User: The target is an FKBP-type peptidyl-prolyl cis-trans isomerase from Candidatus Cryptobacteroides sp., possibly a single domain: MGKKPNRVVRYRIENEKFLEQMAQEEGIVALESGILIRELQKGNGLRSPQLKSTVYVHYVGRLIDGTVFDSTEGGLPACFRVDELIVGWQAALLRMHEGDTFRIYIPARYGYGSSKIEGIPAWSTLDFTLTLVKVL

The starting design is an 84-residue minibinder: HPTIYRGENYIEEFGDLDAAENYFYAQLPLKREIIRDFEFSEDDIERMRELIEEARDYFEDGDYRRAFRVLDEFDDFFAENRRR

The two are predicted to dock like this:
Amino acid sequence: MGKKPNRVVRYRIENEKFLEQMAQEEGIVALESGILIRELQKGNGLRSPQLKSTVYVHYVGRLIDGTVFDSTEGGLPACFRVDELIVGWQAALLRMHEGDTFRIYIPARYGYGSSKIEGIPAWSTLDFTLTLVKVL
Amino acid sequence: HPTIYRGENYIEEFGDLDAAENYFYAQLPLKREIIRDFEFSEDDIERMRELIEEARDYFEDGDYRRAFRVLDEFDDFFAENRRR
């Protein structure tokens, strides 16, 4: 009779298993880092950001249970400097052109890792739908 | 307040060395993927690899400010020399 892992360890394992499962899904491209990308919509733009670019984006961020922790839905696009974002976003944005929509799954290591952020437990896999609206 | 925004990349703004370490070591695979996935001359690839090694050496020696400045130099070099 093995002892159950504590809640943090169980949650971390669940988030890692979610990535393993999503990696098997149709249309998923895995980066060497383990970040998963699915192209949902190909835009008409030719401009792609660089790490020092400022961008306008729309996004919805979810935990593996579907809980939305952040969203631009119903509002204006958010404005960010790419190199000030979590690493998983940087990896995705470098591969996007204006008008693209990606679904991205970010291992905790390329998000917030062991840090607890409001609405995001430690070791969370981050699930984003991300649209690159404009590169400034 | 957007939760995908980091806002901090420098040691004087990192009160949490664990967070700075996580971010720094996450940058290394990102930089290696850039070298692999974008087109560069052989000389540019060599320079970019040197920058990654130099940043790692500074960070591991405790010179965090220089480590992050070298990563920034990588990003400038990438922006100036990417072919795609």

Where does it sit?

Advisor: Binder helix 2 lies across the target's Val87, Gln90, Leu94 and Tyr110, while helix 4 meets the target's Leu51 and Lys52. All structures and outcomes here are computed, not measured. Each variant mutates the reference, meaning the best binder so far.

User: What do I4Y, Y5F and A19M do?

Advisor: The modelled interface holds steady, so the reference stays. Binder Tyr4 and Phe5 hydrogen-bond to target Glu84, and binder Met19 reaches target Tyr112, without net benefit.

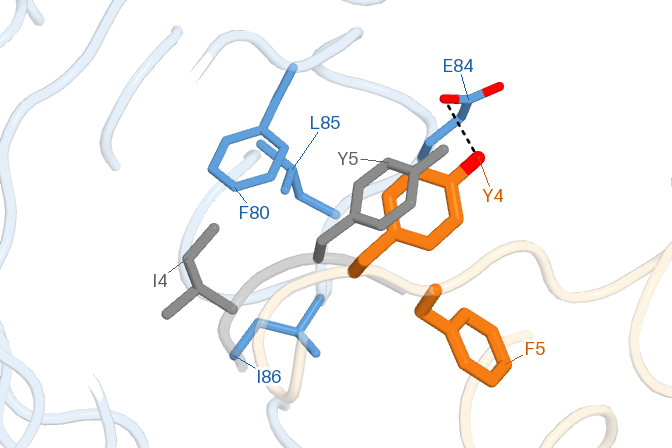
I4Y and Y5F near target Glu84 and Leu85, with the old binder overlaid on the new pose; old side chains are gray, new ones orange and target residues blue. Dashes in these pictures mark polar contacts in a single prediction; the description keeps to bonds found in a majority of the models.

User: And A26E, L30M and A79R?

Advisor: The modelled interface deteriorates sharply, leaving no reliable pose. In the reference, binder Ala26 and Leu30 pack against target Val87. Charged glutamate may suit that hydrophobic spot poorly, though the mutations aren't tested separately.

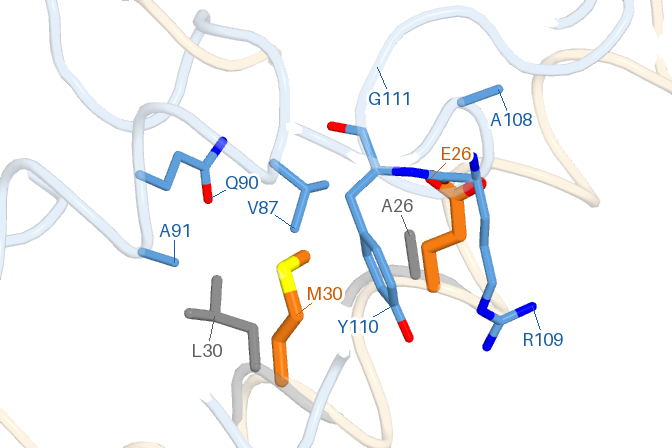
L30M and A26E overlaid on the earlier pose, near target Val87 and Tyr110.

User: What about Y25F and L30A?

Advisor: They leave the modelled interface about level and aren't kept. In helix 2, Phe25 lacks Tyr25's backbone hydrogen bond to target Arg109, and Ala30 gives up most of Leu30's packing. Binder Gln27 now packs on target Val87, perhaps compensating.

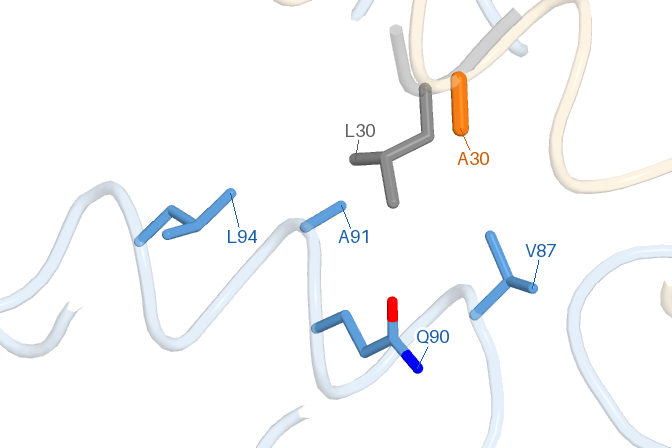
L30A beside target Val87, Gln90, Ala91 and Leu94.

User: What follows from D72S and D75N?

Advisor: The modelled interface improves, making this the reference. In helix 4, Ser72 replaces a salt bridge to target Lys52 with a hydrogen bond, while Asn75 packs on target Lys52 as well as Leu51. Removing negative charge near target Asp83 may help.

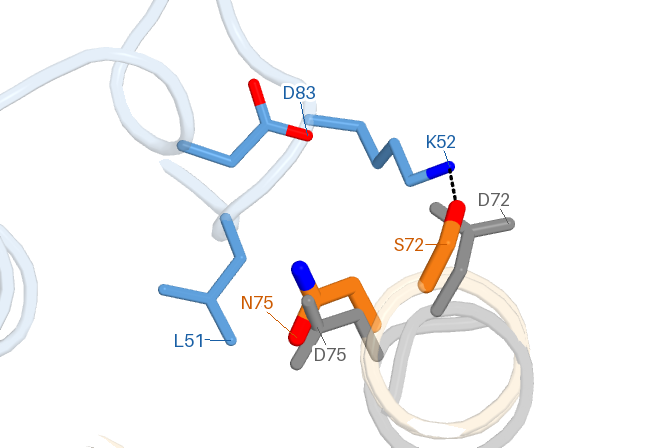
D75N and D72S near target Leu51, Lys52 and Asp83.

User: How do H1R, P2I and A26S fare?

Advisor: A large deterioration of the modelled interface rules them out. Binder Ser26 keeps alanine's contacts, but the N-terminal loop loses His1's backbone hydrogen bond to target Tyr112 and Pro2's packing on target Phe80, Leu85 and Trp89. That loosened loop is a plausible cause.

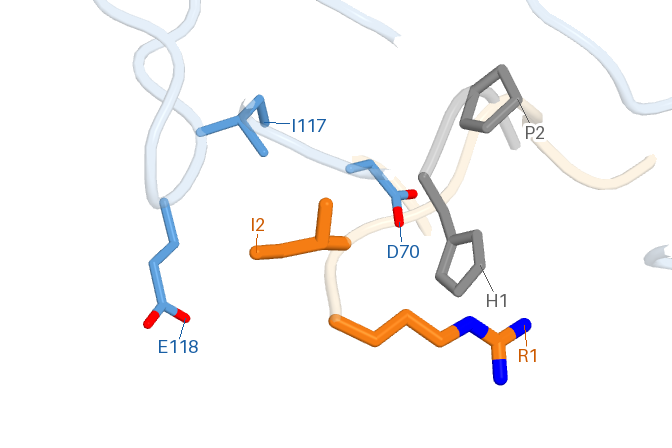
P2I and H1R near target Asp70, Ile117 and Glu118, with the old binder overlaid.

User: And T3V, Q27A and I52V?

Advisor: The modelled interface is essentially unchanged, as is the reference. Binder Val3 gains hydrophobic packing on target Phe69, Tyr112, Ile117 and Ile120, but binder Ala27 only grazes target Val87, possibly offsetting that. Binder position 52 makes no lasting contact either way.

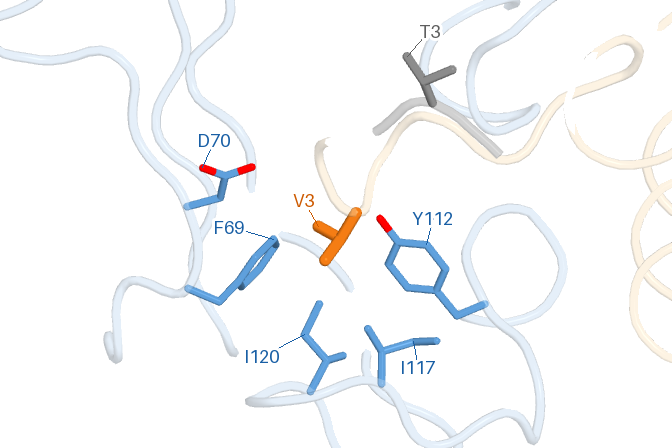
T3V among target Phe69, Tyr112, Ile117 and Ile120, with the old binder overlaid.

User: What happens with H1G, Q27K and R36A?

Advisor: The modelled interface deteriorates greatly, with no dependable pose. The reference uses binder His1 to bond to target Tyr112, binder Gln27 to pack on target Val87, and binder Arg36 to pair with target Glu32. Disturbing any could matter.

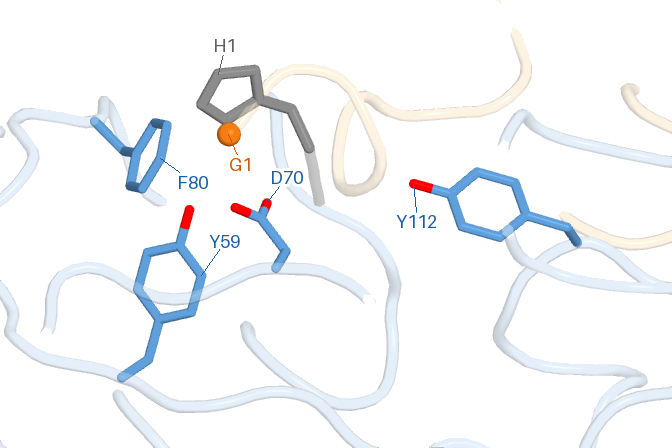
H1G near target Tyr59, Asp70, Phe80 and Tyr112.

User: How about A19H and N75L?

Advisor: With these, the modelled interface deteriorates severely, and docking is uncertain. Leucine removes binder Asn75's polar group beside target Lys52, while histidine adds bulk where binder Ala19 brushes target Ser115. Either might be responsible.

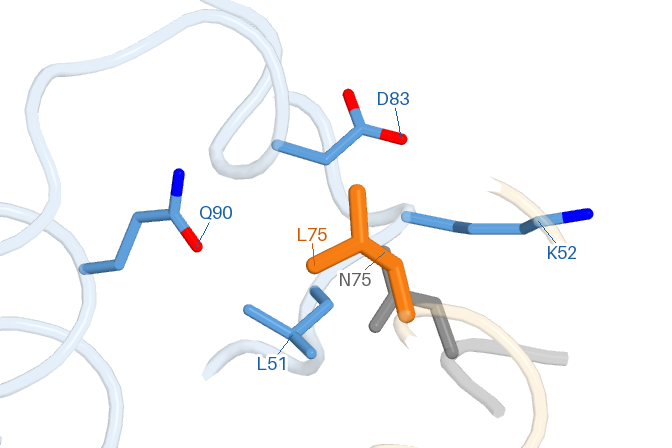
N75L near target Leu51, Lys52 and Asp83.

User: And T3K, Q27K and E39D?

Advisor: The modelled interface deteriorates steeply, with no trustworthy pose. Binder Thr3 and Glu39 have little target contact in the reference. Q27K has now appeared in two such variants, suggesting that lysine fits poorly beside target Val87.

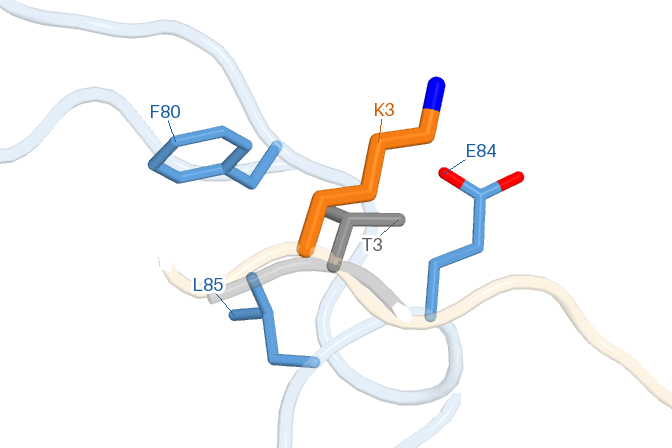
T3K near target Phe80, Glu84 and Leu85.

User: What of T3K with I34A and A79T?

Advisor: This combination improves the modelled interface and becomes the reference. Binder Lys3 hydrogen-bonds to target Phe69 and Tyr112, which threonine did not. Binder Thr79 keeps alanine's packing on target Gln50 and adds a hydrogen bond to the target's Lys52 backbone. These gains may outweigh binder Ala34's lost packing on target Leu51 and Leu94.

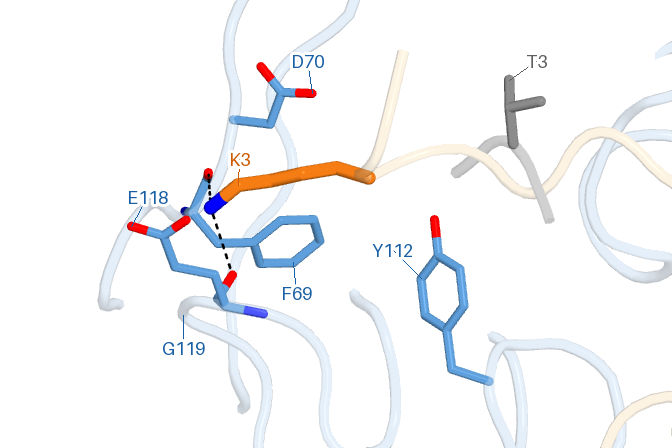
T3K near target Phe69 and Tyr112, with the old binder overlaid.

User: What do K3P, Y5V and P29V bring?

Advisor: An improvement in the modelled interface, so all are carried forward. Binder Pro3 gives up lysine's hydrogen bonds, but binder Val5 packs on target Tyr112, where tyrosine made only glancing contacts elsewhere. In helix 2, Val29 adds target Ser33 to its Tyr110 contact, and replacing proline may steady the helix.

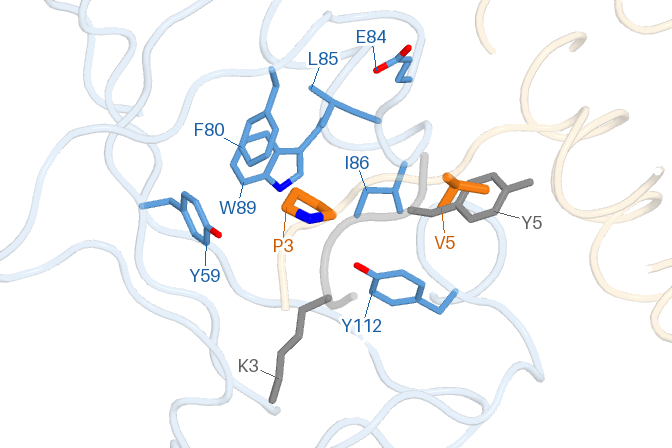
K3P and Y5V near target Tyr59, Ile86 and Tyr112, with the old binder overlaid.

User: And Y23M, E33N and F38H?

Advisor: The modelled interface deteriorates dramatically. Binder Met23 loses tyrosine's packing on target Val87 and hydrogen bonds to target Leu85 and Gln90. The shorter binder Asn33 loses glutamate's bonds to target Glu32 and Ser33, although binder His38 still holds target Leu94. The lost hydrogen bonds probably matter.

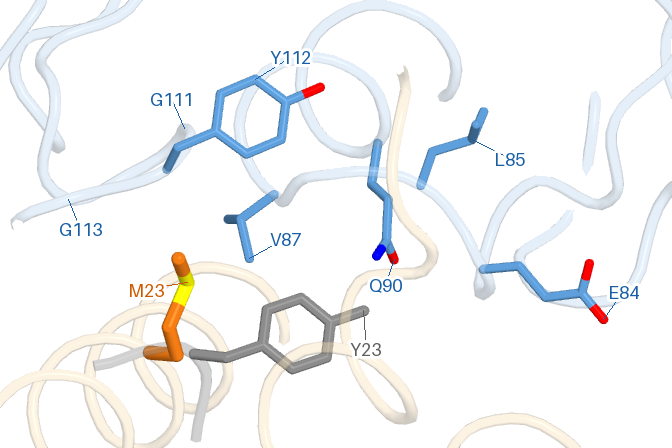
Y23M near target Leu85, Val87, Gln90 and Gly111.

User: How do V29A, L30F and F78L compare?

Advisor: The modelled interface deteriorates, and the reference stands. Binder Phe30 extends to target Leu51 and Leu94, but binder Ala29 loses target Ser33 and binder Leu78 loses target Leu94. More bulk in one place apparently doesn't replace packing elsewhere.

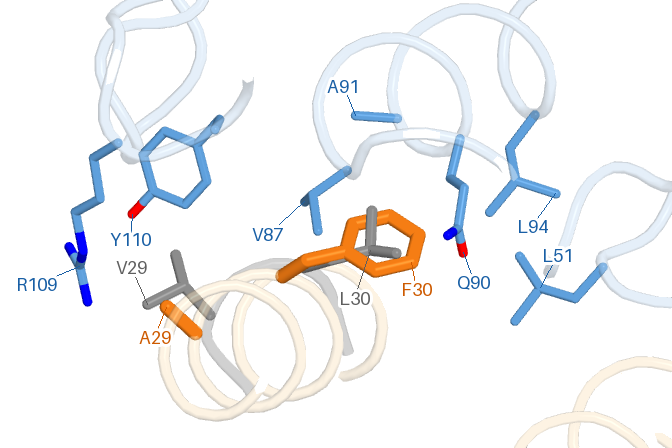
L30F and V29A near target Val87, Leu94 and Tyr110.

User: What about F14Y, K31Y and T79A?

Advisor: These make the modelled interface deteriorate too. Binder Tyr14 and Tyr31 have little or no target contact, while binder Ala79 loses threonine's packing and hydrogen bond with target Lys52. That supports a role for threonine without isolating it.

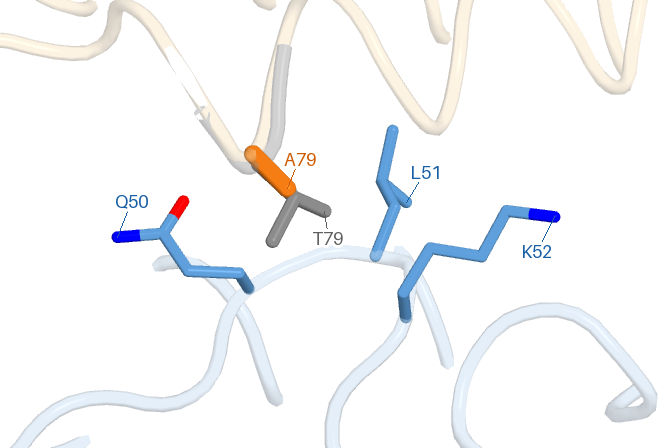
T79A beside target Gln50, Leu51 and Lys52.

User: And V5Y with F14Q?

Advisor: The modelled interface barely shifts, so the reference remains. Binder Tyr5 packs on target Tyr112 as valine does, adding target Ile86 and a backbone bond with Glu84. Binder position 14 stays out of contact. Valine therefore seems dispensable at position 5.

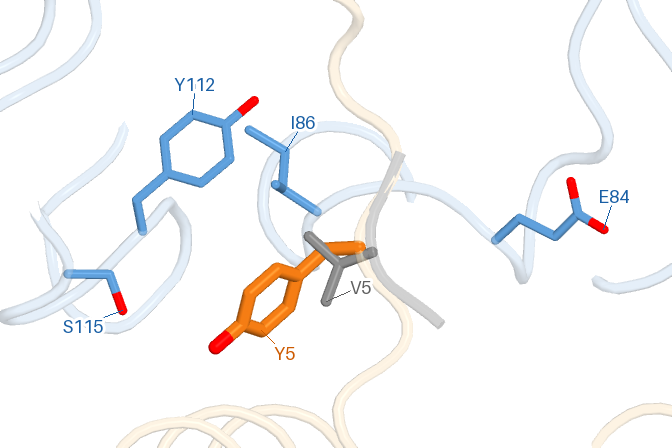
V5Y near target Glu84, Ile86 and Tyr112.

User: What happens with N75E and R82E?

Advisor: The modelled interface deteriorates. Binder Glu75 replaces asparagine's hydrogen bond to target Asp83 with a like-charge approach, probably repulsive. Binder Glu82 bonds to target Gln50 but loses arginine's bond to the target's Leu94 backbone.

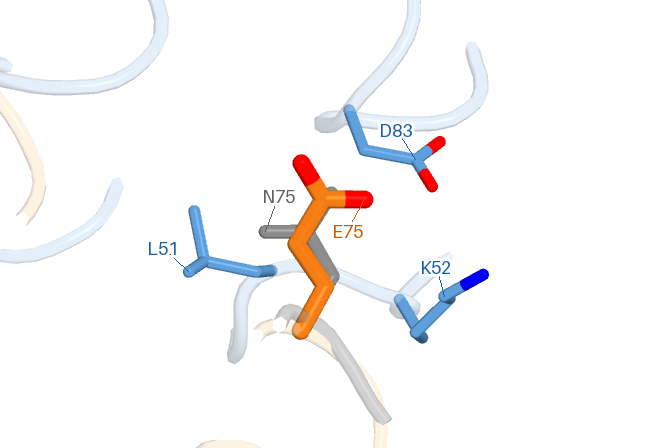
N75E beside target Leu51, Lys52 and Asp83.

User: Which design is best overall?

Advisor: The reference established by K3P, Y5V and P29V: HPPIVRGENYIEEFGDLDAAENYFYAQLVLKREAIRDFEFSEDDIERMRELIEEARDYFEDGDYRRAFRVLSEFNDFFTENRRR

Relative to the start, it carries T3P, Y5V, P29V, I34A, D72S, D75N and A79T. Its modelled interface improves greatly and is predicted with confidence.

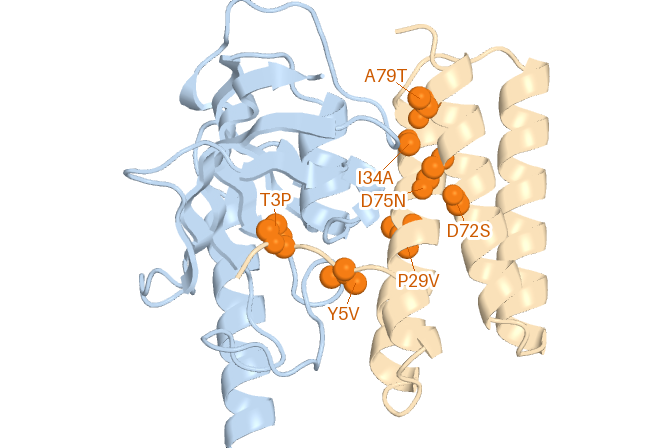
The final complex, with the target pale blue, the binder pale orange and changed side chains as orange spheres.

User: So what does this target want from a binder?

Advisor: Mutations came in groups, so individual roles are inferred. On helix 2, the predictions favor Tyr23 bonding to target Leu85 and Gln90, with compact Ala26 and Val29 against target Tyr110. Binder Glu33 suits the target's Ser33 loop, while binder Arg36 and Asp37 complement target Glu32 and Arg95.

Binder Phe38 and Phe78 supply aromatic cover for target Leu94. Along helix 4, the predictions favor neutral polar Ser72, Asn75 and Thr79 around target Lys52, followed by Arg82. The N-terminal loop seems more flexible in its needs, accepting several residues at positions 3 and 5.

The predictions argue against charge at binder positions 26 and 27, acid or leucine at 75, and stripping the hydrogen-bonding groups from 23, 33 and 79.